# Mutations in a minibinder against a Photobacterium orphan protein

The target is an orphan protein from Photobacterium, possibly a single domain of it. The site considered here consists of helical segments and adjoining loops, with a mixture of nonpolar, polar and charged side chains.

Target sequence: MNIIEFKLGNITYHFTVSKQQEALLSLTNEDRIDLTTWPEFNEALEASILKAIPEALTPPSAQEIKYAQTIAHELNLLLPEDYTKQVIVCRKFIQQHLLAHQRLLTMFNNVKGKLLK

Starting design, an 86-residue helical minibinder: NEEEEEQEEQLETLMEFMAIAEMFVELFDDADDEGNRDLFKELKEMVDRLIEKLEKRRERGKFSELEKRQYNMLLEMRDKLEEILQ

Backbone model:
């Protein structure tokens, strides 16, 4: 079993190398290959590293931030600390208040519907 | 503290508004305006009281966007109730 180990911050990741990959590498006499000059590899590695970052360390999307801000504004609530820095904080806030926000919007629409009659 | 007291007052106002709105929707679903006349009067009193409360908050400079929406809708409800209670 062939395992590549790499570290990203304080987290150690393990990656399994296939038998085919191992066999292909044994055909070369090269003991060093510089991959920093391969743009396709660098793009793929960067994307894979981003996927390997634990969710707790990633910020929420702009849409998630705006949605939390809308809920807080319309319900007159305080936004939690670090909600723009940690997606879990942002999503927890949205989940906690989503039902109340939907009830408010529904009631406003219902009253407006009756007022138009 | 002042921030917590302000939030509590705004939550109380929101709960009062939701109660008024629910009663308004229910009474206007029922086509029996004559049989519900006492309820329309009670609702109008609740609407008038909340309008006055919100106007006092506006005078103190404590009028959030949520409170503006509530206030404008309460004014429309009052107008409709006055038509019914003529």
């Amino acid at each position: 079993m062939n395992i590549i180990e790499f570290k990203l911050g304080n987290i150690t990741y393990h990656f399994t190398v296939s038998k085919q990959q191992e066999a292909l590498l044994s055909l070369t006499n090269e003991d060093r290959i510089d991959l920093t000059t391969w743009p396709e590899f660098n793009e793929a590695l960067e994307a894979s590293i981003l996927k390997a970052i634990p969710e707790a360390l990633t910020p929420p999307s702009a849409q998630e931030i705006k949605y939390a801000q809308t809920i807080a504004h319309e319900l007159n609530l305080l936004l939690p600390e670090d909600y723009t820095k940690q997606v879990i904080v942002c999503r927890k806030f949205i989940q906690q208040h989503l039902l109340a926000h939907q009830r408010l919007l529904t009631m406003f629409n219902n009253v407006k519907g009756k007022l138009l009659k | 503290n002042e921030e917590e007291e302000e939030q509590e007052e705004q939550l109380e106002t929101l709960m009062e508004f939701m109660a008024i709105a629910e009663m308004f929707v229910e009474l206007f679903d029922d086509a029996d305006d004559e049989g519900n006349r006492d309820l329309f009067k009670e609702l109008k009193e609740m609407v008038d009281r909340l309008i006055e409360k919100l106007e006092k908050r506006r005078e103190r400079g404590k009028f959030s966007e949520l409170e503006k929406r509530q206030y404008n809708m309460l004014l429309e409800m009052r107008d409709k109730l006055e038509e019914i209670l003529q």

All structures and binding effects described here are inferred by computation, not observed in experiments. Each design is made from the best design so far and compared with it. Mutations are always in the binder.

## Glutamate in place of Gln10, serine in place of Ala21

Both positions lie in helix 1. The starting design has no reliable placement on the target, so neither has assignable contacts. The variant's predicted grip neither tightens nor loosens. Its placement is also uncertain, and the mutations are dropped.

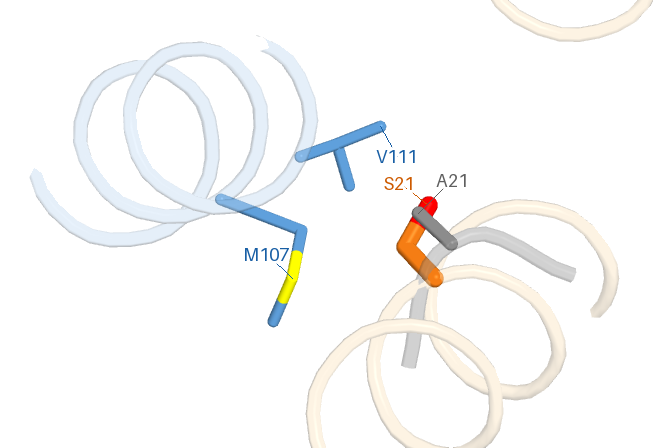
Serine (orange, new) in place of Ala21 (gray, old), with target Met107 and Val111 (blue). Only one of the repeated predictions is pictured each time, with dashes for its possible hydrogen bonds; the text goes by what most predictions agree on, which may be fewer bonds.

## Glutamate in place of Asp29

This mutation lengthens an acidic side chain in helix 1 that has no established partner. Predicted affinity is maintained. No clear binding mode emerges, and Asp29 stays.

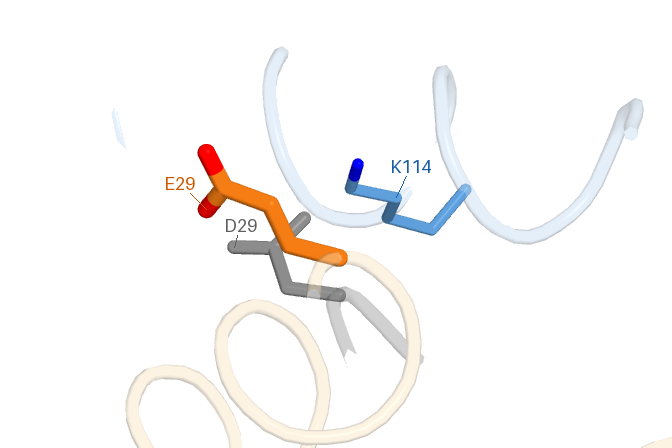
Glutamate in place of Asp29, with target Lys114.

## Tyrosine in place of Lys80

An aromatic ring replaces a positive charge in helix 3, where contacts are undefined. The binder is predicted to bind about as strongly as before. Docking remains unresolved, and tyrosine is not kept.

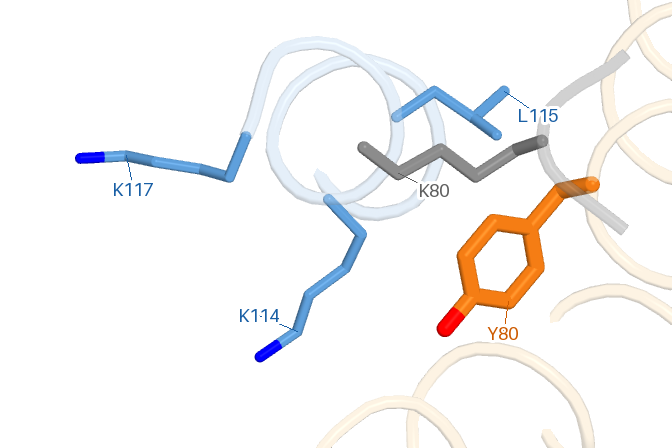
Tyrosine in place of Lys80, with target Lys114, Leu115 and Lys117.

## Aspartate in place of Glu3 and Glu22, arginine in place of Phe24

None of these helix 1 residues has a dependable contact. The modelled grip loosens, and all three mutations are discarded. Exchanging a nonpolar ring for a charge may be costly, but the effects cannot be separated.

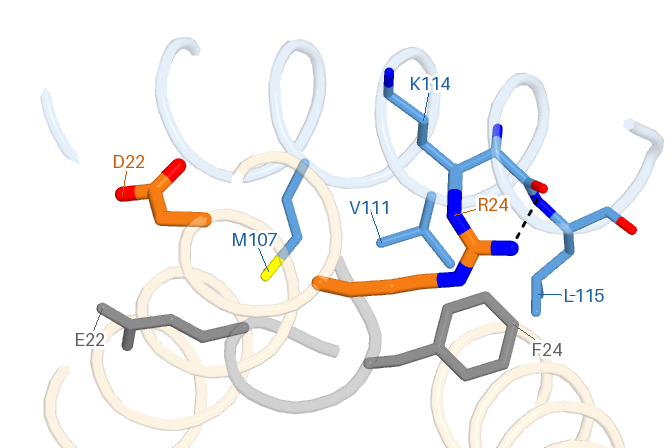
Arginine in place of Phe24 and aspartate in place of Glu22, with target Met107, Val111, Lys114 and Leu115.

## Valine in place of Ala21

Ala21, whose partners are uncertain, gives way to a branched side chain. Predicted affinity decreases, so alanine stays. Valine's bulk or lower helix propensity could be responsible, although no reliable contacts confirm this.

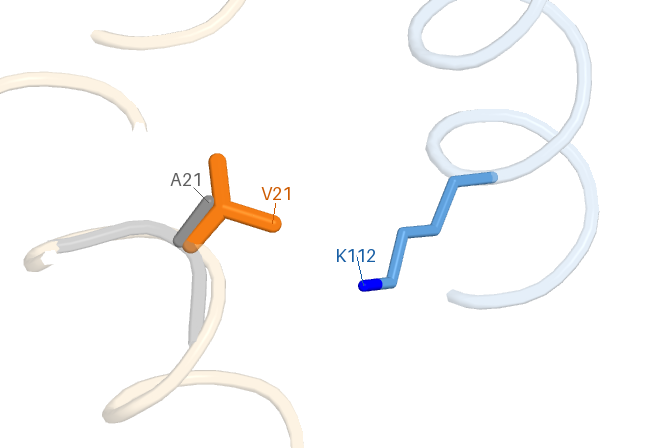
Valine in place of Ala21, with the old binder laid onto the new pose and target Lys112 drawn.

## Aspartate in place of Lys80

This mutation reverses a charge in helix 3 that has no assigned partner. Binding is computed to be about as strong as before. The interface remains undefined, and Lys80 is retained.

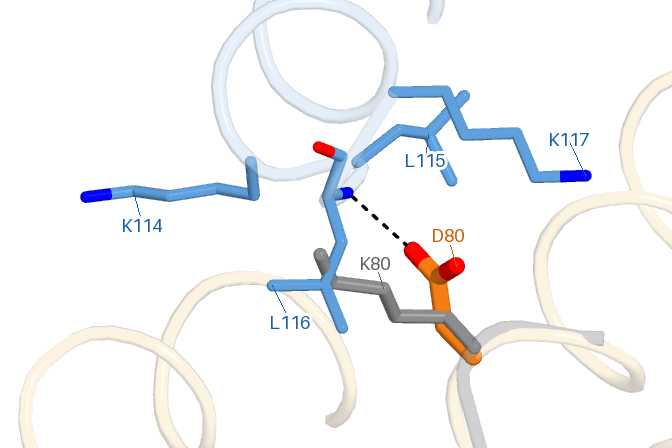
Aspartate in place of Lys80, with target Lys114, Leu115, Leu116 and Lys117.

## Lysine in place of Asp29

Here the charge reversal falls in helix 1, again without known contacts. The predicted grip is essentially unchanged. The binder still lacks a settled position, and lysine is set aside.

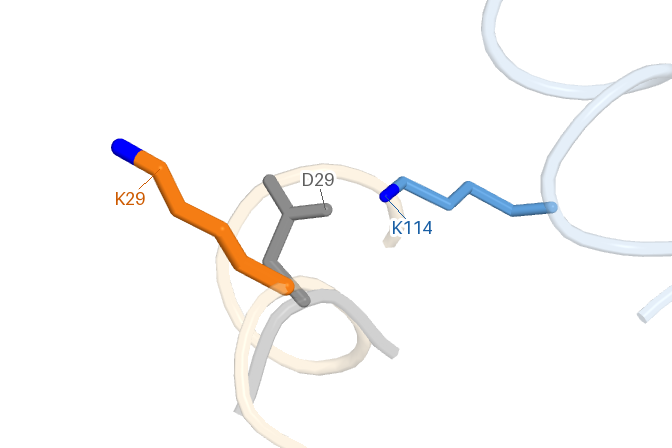
Lysine in place of Asp29, with target Lys114.

## Alanine in place of Val25

Val25 in helix 1, with no contacts yet defined, loses two methyl groups. Computed affinity falls, and valine stays. Lost nonpolar surface is a plausible cause, but neither complex is reliable enough to show it.

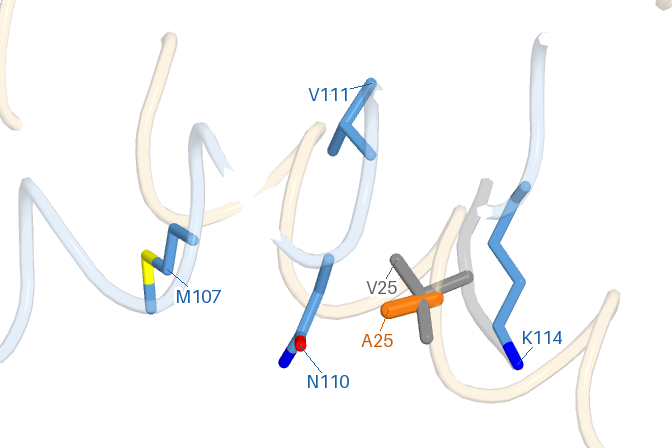
Alanine in place of Val25, with target Met107, Asn110, Val111 and Lys114.

## Aspartate in place of Glu76

This mutation shortens a helix 3 side chain whose partners are unresolved. The binder is expected to bind about as well as before. Its placement is still doubtful, and the starting design remains the best design so far.

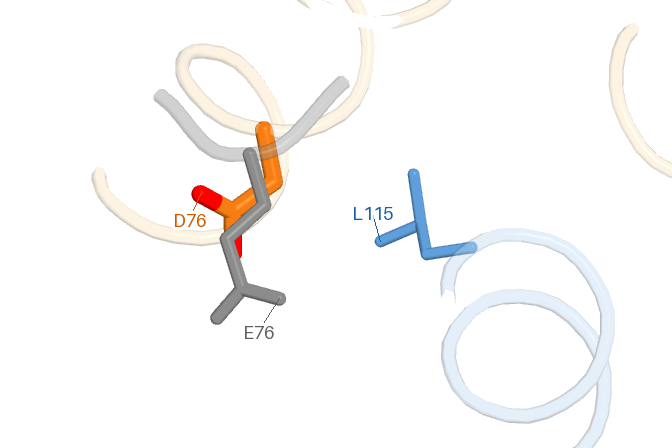
Aspartate in place of Glu76, with target Leu115.

## Isoleucine in place of Gln70

Gln70 is a polar residue of helix 3 with no assignable contact. The predicted grip of the isoleucine variant tightens. The binder now takes a defined position, with Ile70 against target Phe108. A hydrocarbon side chain probably covers that ring more favorably than an amide does. Ile70 is carried forward.

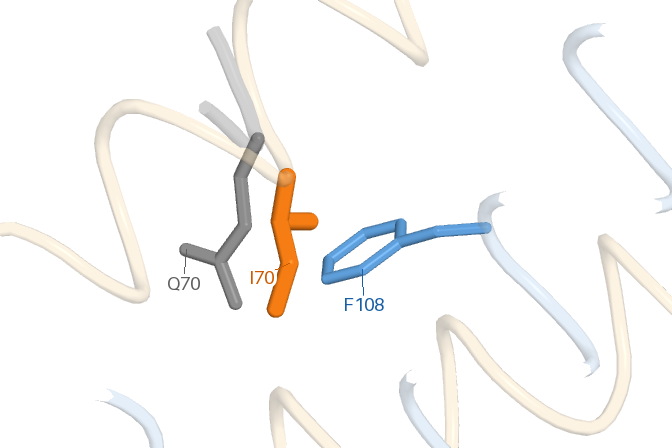
Isoleucine in place of Gln70, with target Phe108.

## Glycine in place of Ala21, methionine in place of Phe28

In helix 1, Ala21 rests on target Met107 and Phe28 on target Lys114. Predicted affinity increases, and both mutations are kept. Gly21 only grazes target Met107 and Val111, Met28 retains the lysine contact, and binder Phe17 gains contact with Met107. Glycine may let the helix settle closer, or flexible methionine may fit better along the lysine, but neither mutation is tested alone.

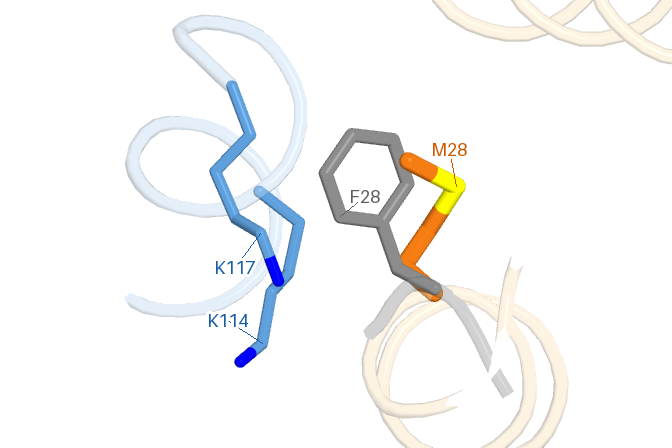
Methionine in place of Phe28, with target Lys114 and Lys117.

## Arginine in place of Leu14

Leu14 in helix 1 scarcely reaches target Leu104. Following the mutation, the binder is predicted to bind more strongly. Arg14 lies against target Leu75 and Leu104, while binder Leu66 and Met77 gain contacts with target Phe108 and Leu115, respectively. Arginine's long aliphatic stem probably reaches the leucines while its charged tip stays solvated. This becomes the best design so far.

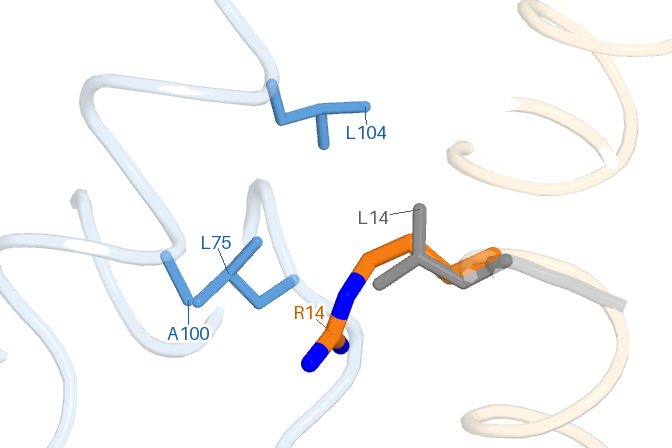
Arginine in place of Leu14, with target Leu75, Ala100 and Leu104.

## Phenylalanine in place of Met73

Met73 in helix 3 sits against target Phe108 and Val111. The modelled grip neither tightens nor loosens. The ring keeps those partners and adds target Lys112 and Leu115, but binder Phe17 loses target Met107 and binder Leu66 loses target Phe108. The gains and losses may cancel, and this design is not adopted.

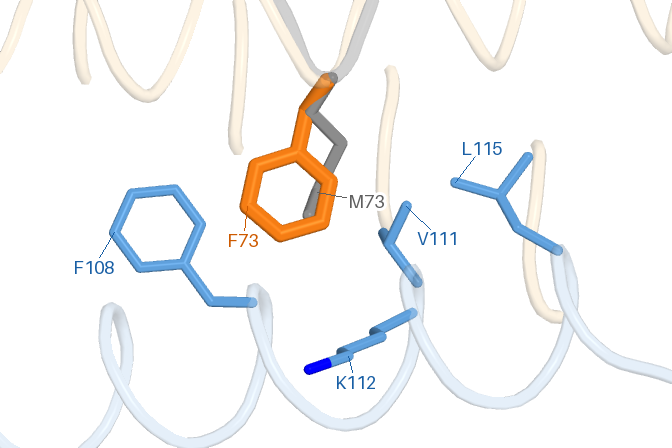
Phenylalanine in place of Met73, with target Phe108, Val111, Lys112 and Leu115.

## Glutamine in place of Glu3, serine in place of Gln10, phenylalanine in place of Met73

In helix 1, Glu3 touches target Leu78 and Gln10 hydrogen-bonds to target Asn76, both in a loop. Met73 contacts target Phe108 and Val111. Predicted affinity rises, and all three mutations are carried forward.

Gln3 stays on Leu78, joined by binder Gln7. Ser10 keeps the hydrogen bond and also nestles against Asn76. Phe73 adds target Lys112, while binder Leu66 loses target Phe108. Because Phe73 alone is neutral, the gain appears to need at least one helix 1 mutation. Removing a charge beside leucine, or shortening the hydrogen-bonding side chain, may improve the fit to the loop.

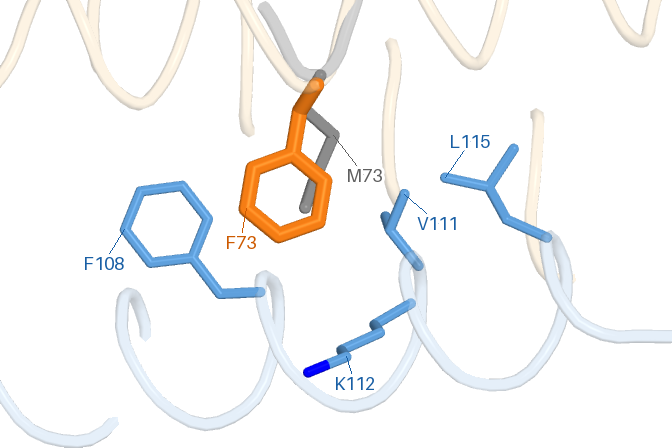
Phenylalanine in place of Met73 in the triple variant, with target Phe108, Val111, Lys112 and Leu115.

## Asparagine in place of Met15

Met15 in helix 1 makes no persistent contact with the target. The variant is computed to bind about as strongly as before. Asn15 also stays off the interface, which probably explains the tolerance, although binder Ser10 loses its packing against target Asn76. Met15 stays.

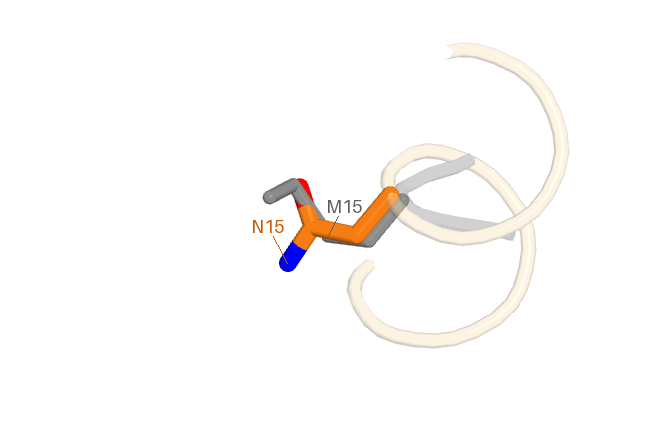
Asparagine in place of Met15, with no target residue near enough to draw.

## Isoleucine in place of Glu9, alanine in place of Arg60 and Glu76

Glu9 in helix 1 and Arg60 in helix 2 have no lasting target contacts, whereas Glu76 in helix 3 touches target Leu115. The predicted grip holds about level. Ile9 and Ala60 remain unengaged, and Ala76 still reaches Leu115. Binder Ser10 and Ser64 lose packing against target Asn76 at no evident net cost. The mutations are dropped.

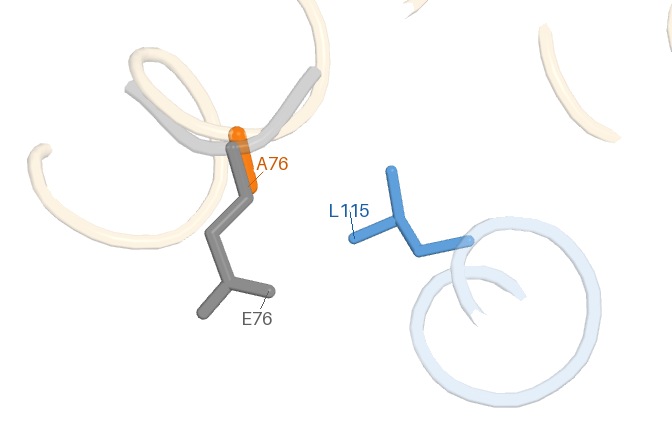
Alanine in place of Glu76 in the triple variant, with target Leu115.

## Alanine in place of Glu76

Glu76, which lies against target Leu115, is now mutated alone. Predicted affinity is maintained. Alanine preserves the contact, suggesting that the carboxylate contributes little, in agreement with the earlier aspartate variant. The best design so far is unchanged.

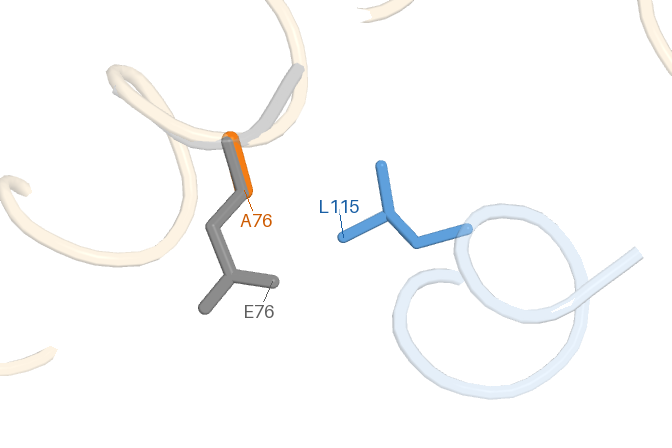
Alanine in place of Glu76, with target Leu115.

## Proline in place of Gly21, tyrosine in place of Glu22

In helix 1, Gly21 brushes target Met107 and Val111, and Glu22 leans on Met107. Following these mutations, the binder is predicted to bind far more weakly, and it loses its defined placement. Proline lacks the backbone amide hydrogen that a helix uses and probably distorts this one, though tyrosine's bulk may contribute. Both are rejected.

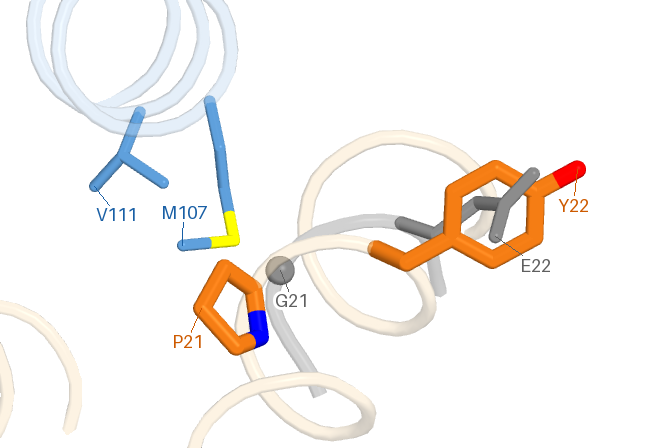
Proline in place of Gly21 and tyrosine in place of Glu22, with target Met107 and Val111.

## Glycine in place of Phe17

Phe17 in helix 1 covers target Leu104 and Phe108. The modelled grip of the glycine variant loosens. Gly17 only skims target Met107. Binder Leu66 gains Leu104, but binder Arg14 loses it, and binder Ser10 loses packing against target Asn76. Removing the ring probably leaves a nonpolar gap and makes the helix more flexible. Phe17 is retained.

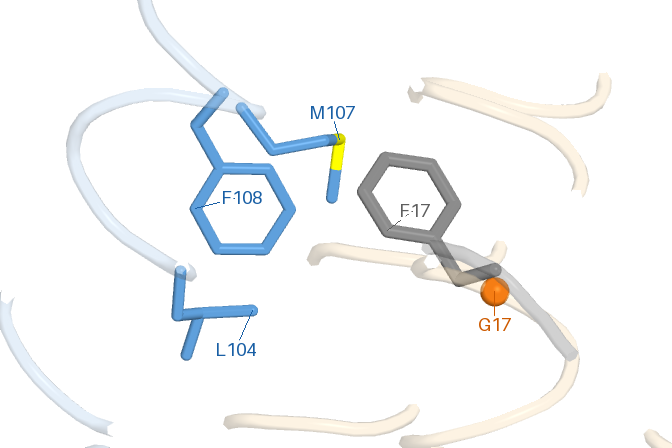
Glycine in place of Phe17, with target Leu104, Met107 and Phe108.

## The final design and what the target wants

The best design overall carries Gln3, Ser10, Arg14, Gly21, Met28, Ile70 and Phe73. It is predicted to bind far better than the starting design, through a confidently modelled interface.

Final sequence: NEQEEEQEESLETRMEFMAIGEMFVELMDDADDEGNRDLFKELKEMVDRLIEKLEKRRERGKFSELEKRIYNFLLEMRDKLEEILQ

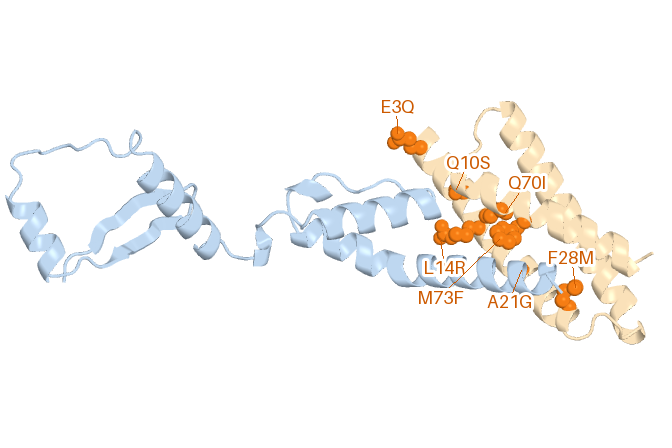
The final complex, with the target pale blue, the binder pale orange and side chains that differ from the start as orange spheres.

The predictions favor a binder whose helices 1 and 3 cover the nonpolar strip formed by target Leu104, Met107, Phe108, Val111 and Leu115. Single mutations support substantial hydrophobic side chains at binder positions 17, 25 and 70, and a long side chain such as arginine at 14. Binder Met18, Phe24, Phe73 and Met77 extend this packing in the model.

At the target loop, the favored combination is neutral binder Gln3 beside target Leu78 and small, hydrogen-bonding binder Ser10 beside target Asn76, though their separate contributions are unknown. At the other end, binder Met28 lies along target Lys114, binder Asp29 forms a salt bridge with it, and binder Lys80 hydrogen-bonds to the backbone of target Lys117. The need for these charges is unproven, since mutations at 29 and 80 are neutral in the poorly placed starting design. Binder positions 15 and 76 tolerate the changes tried.

The predictions favor keeping binder position 21 small, avoiding valine and probably proline. They also argue against stripping the side chains at 17 or 25 and, less certainly, against placing a charge at 24.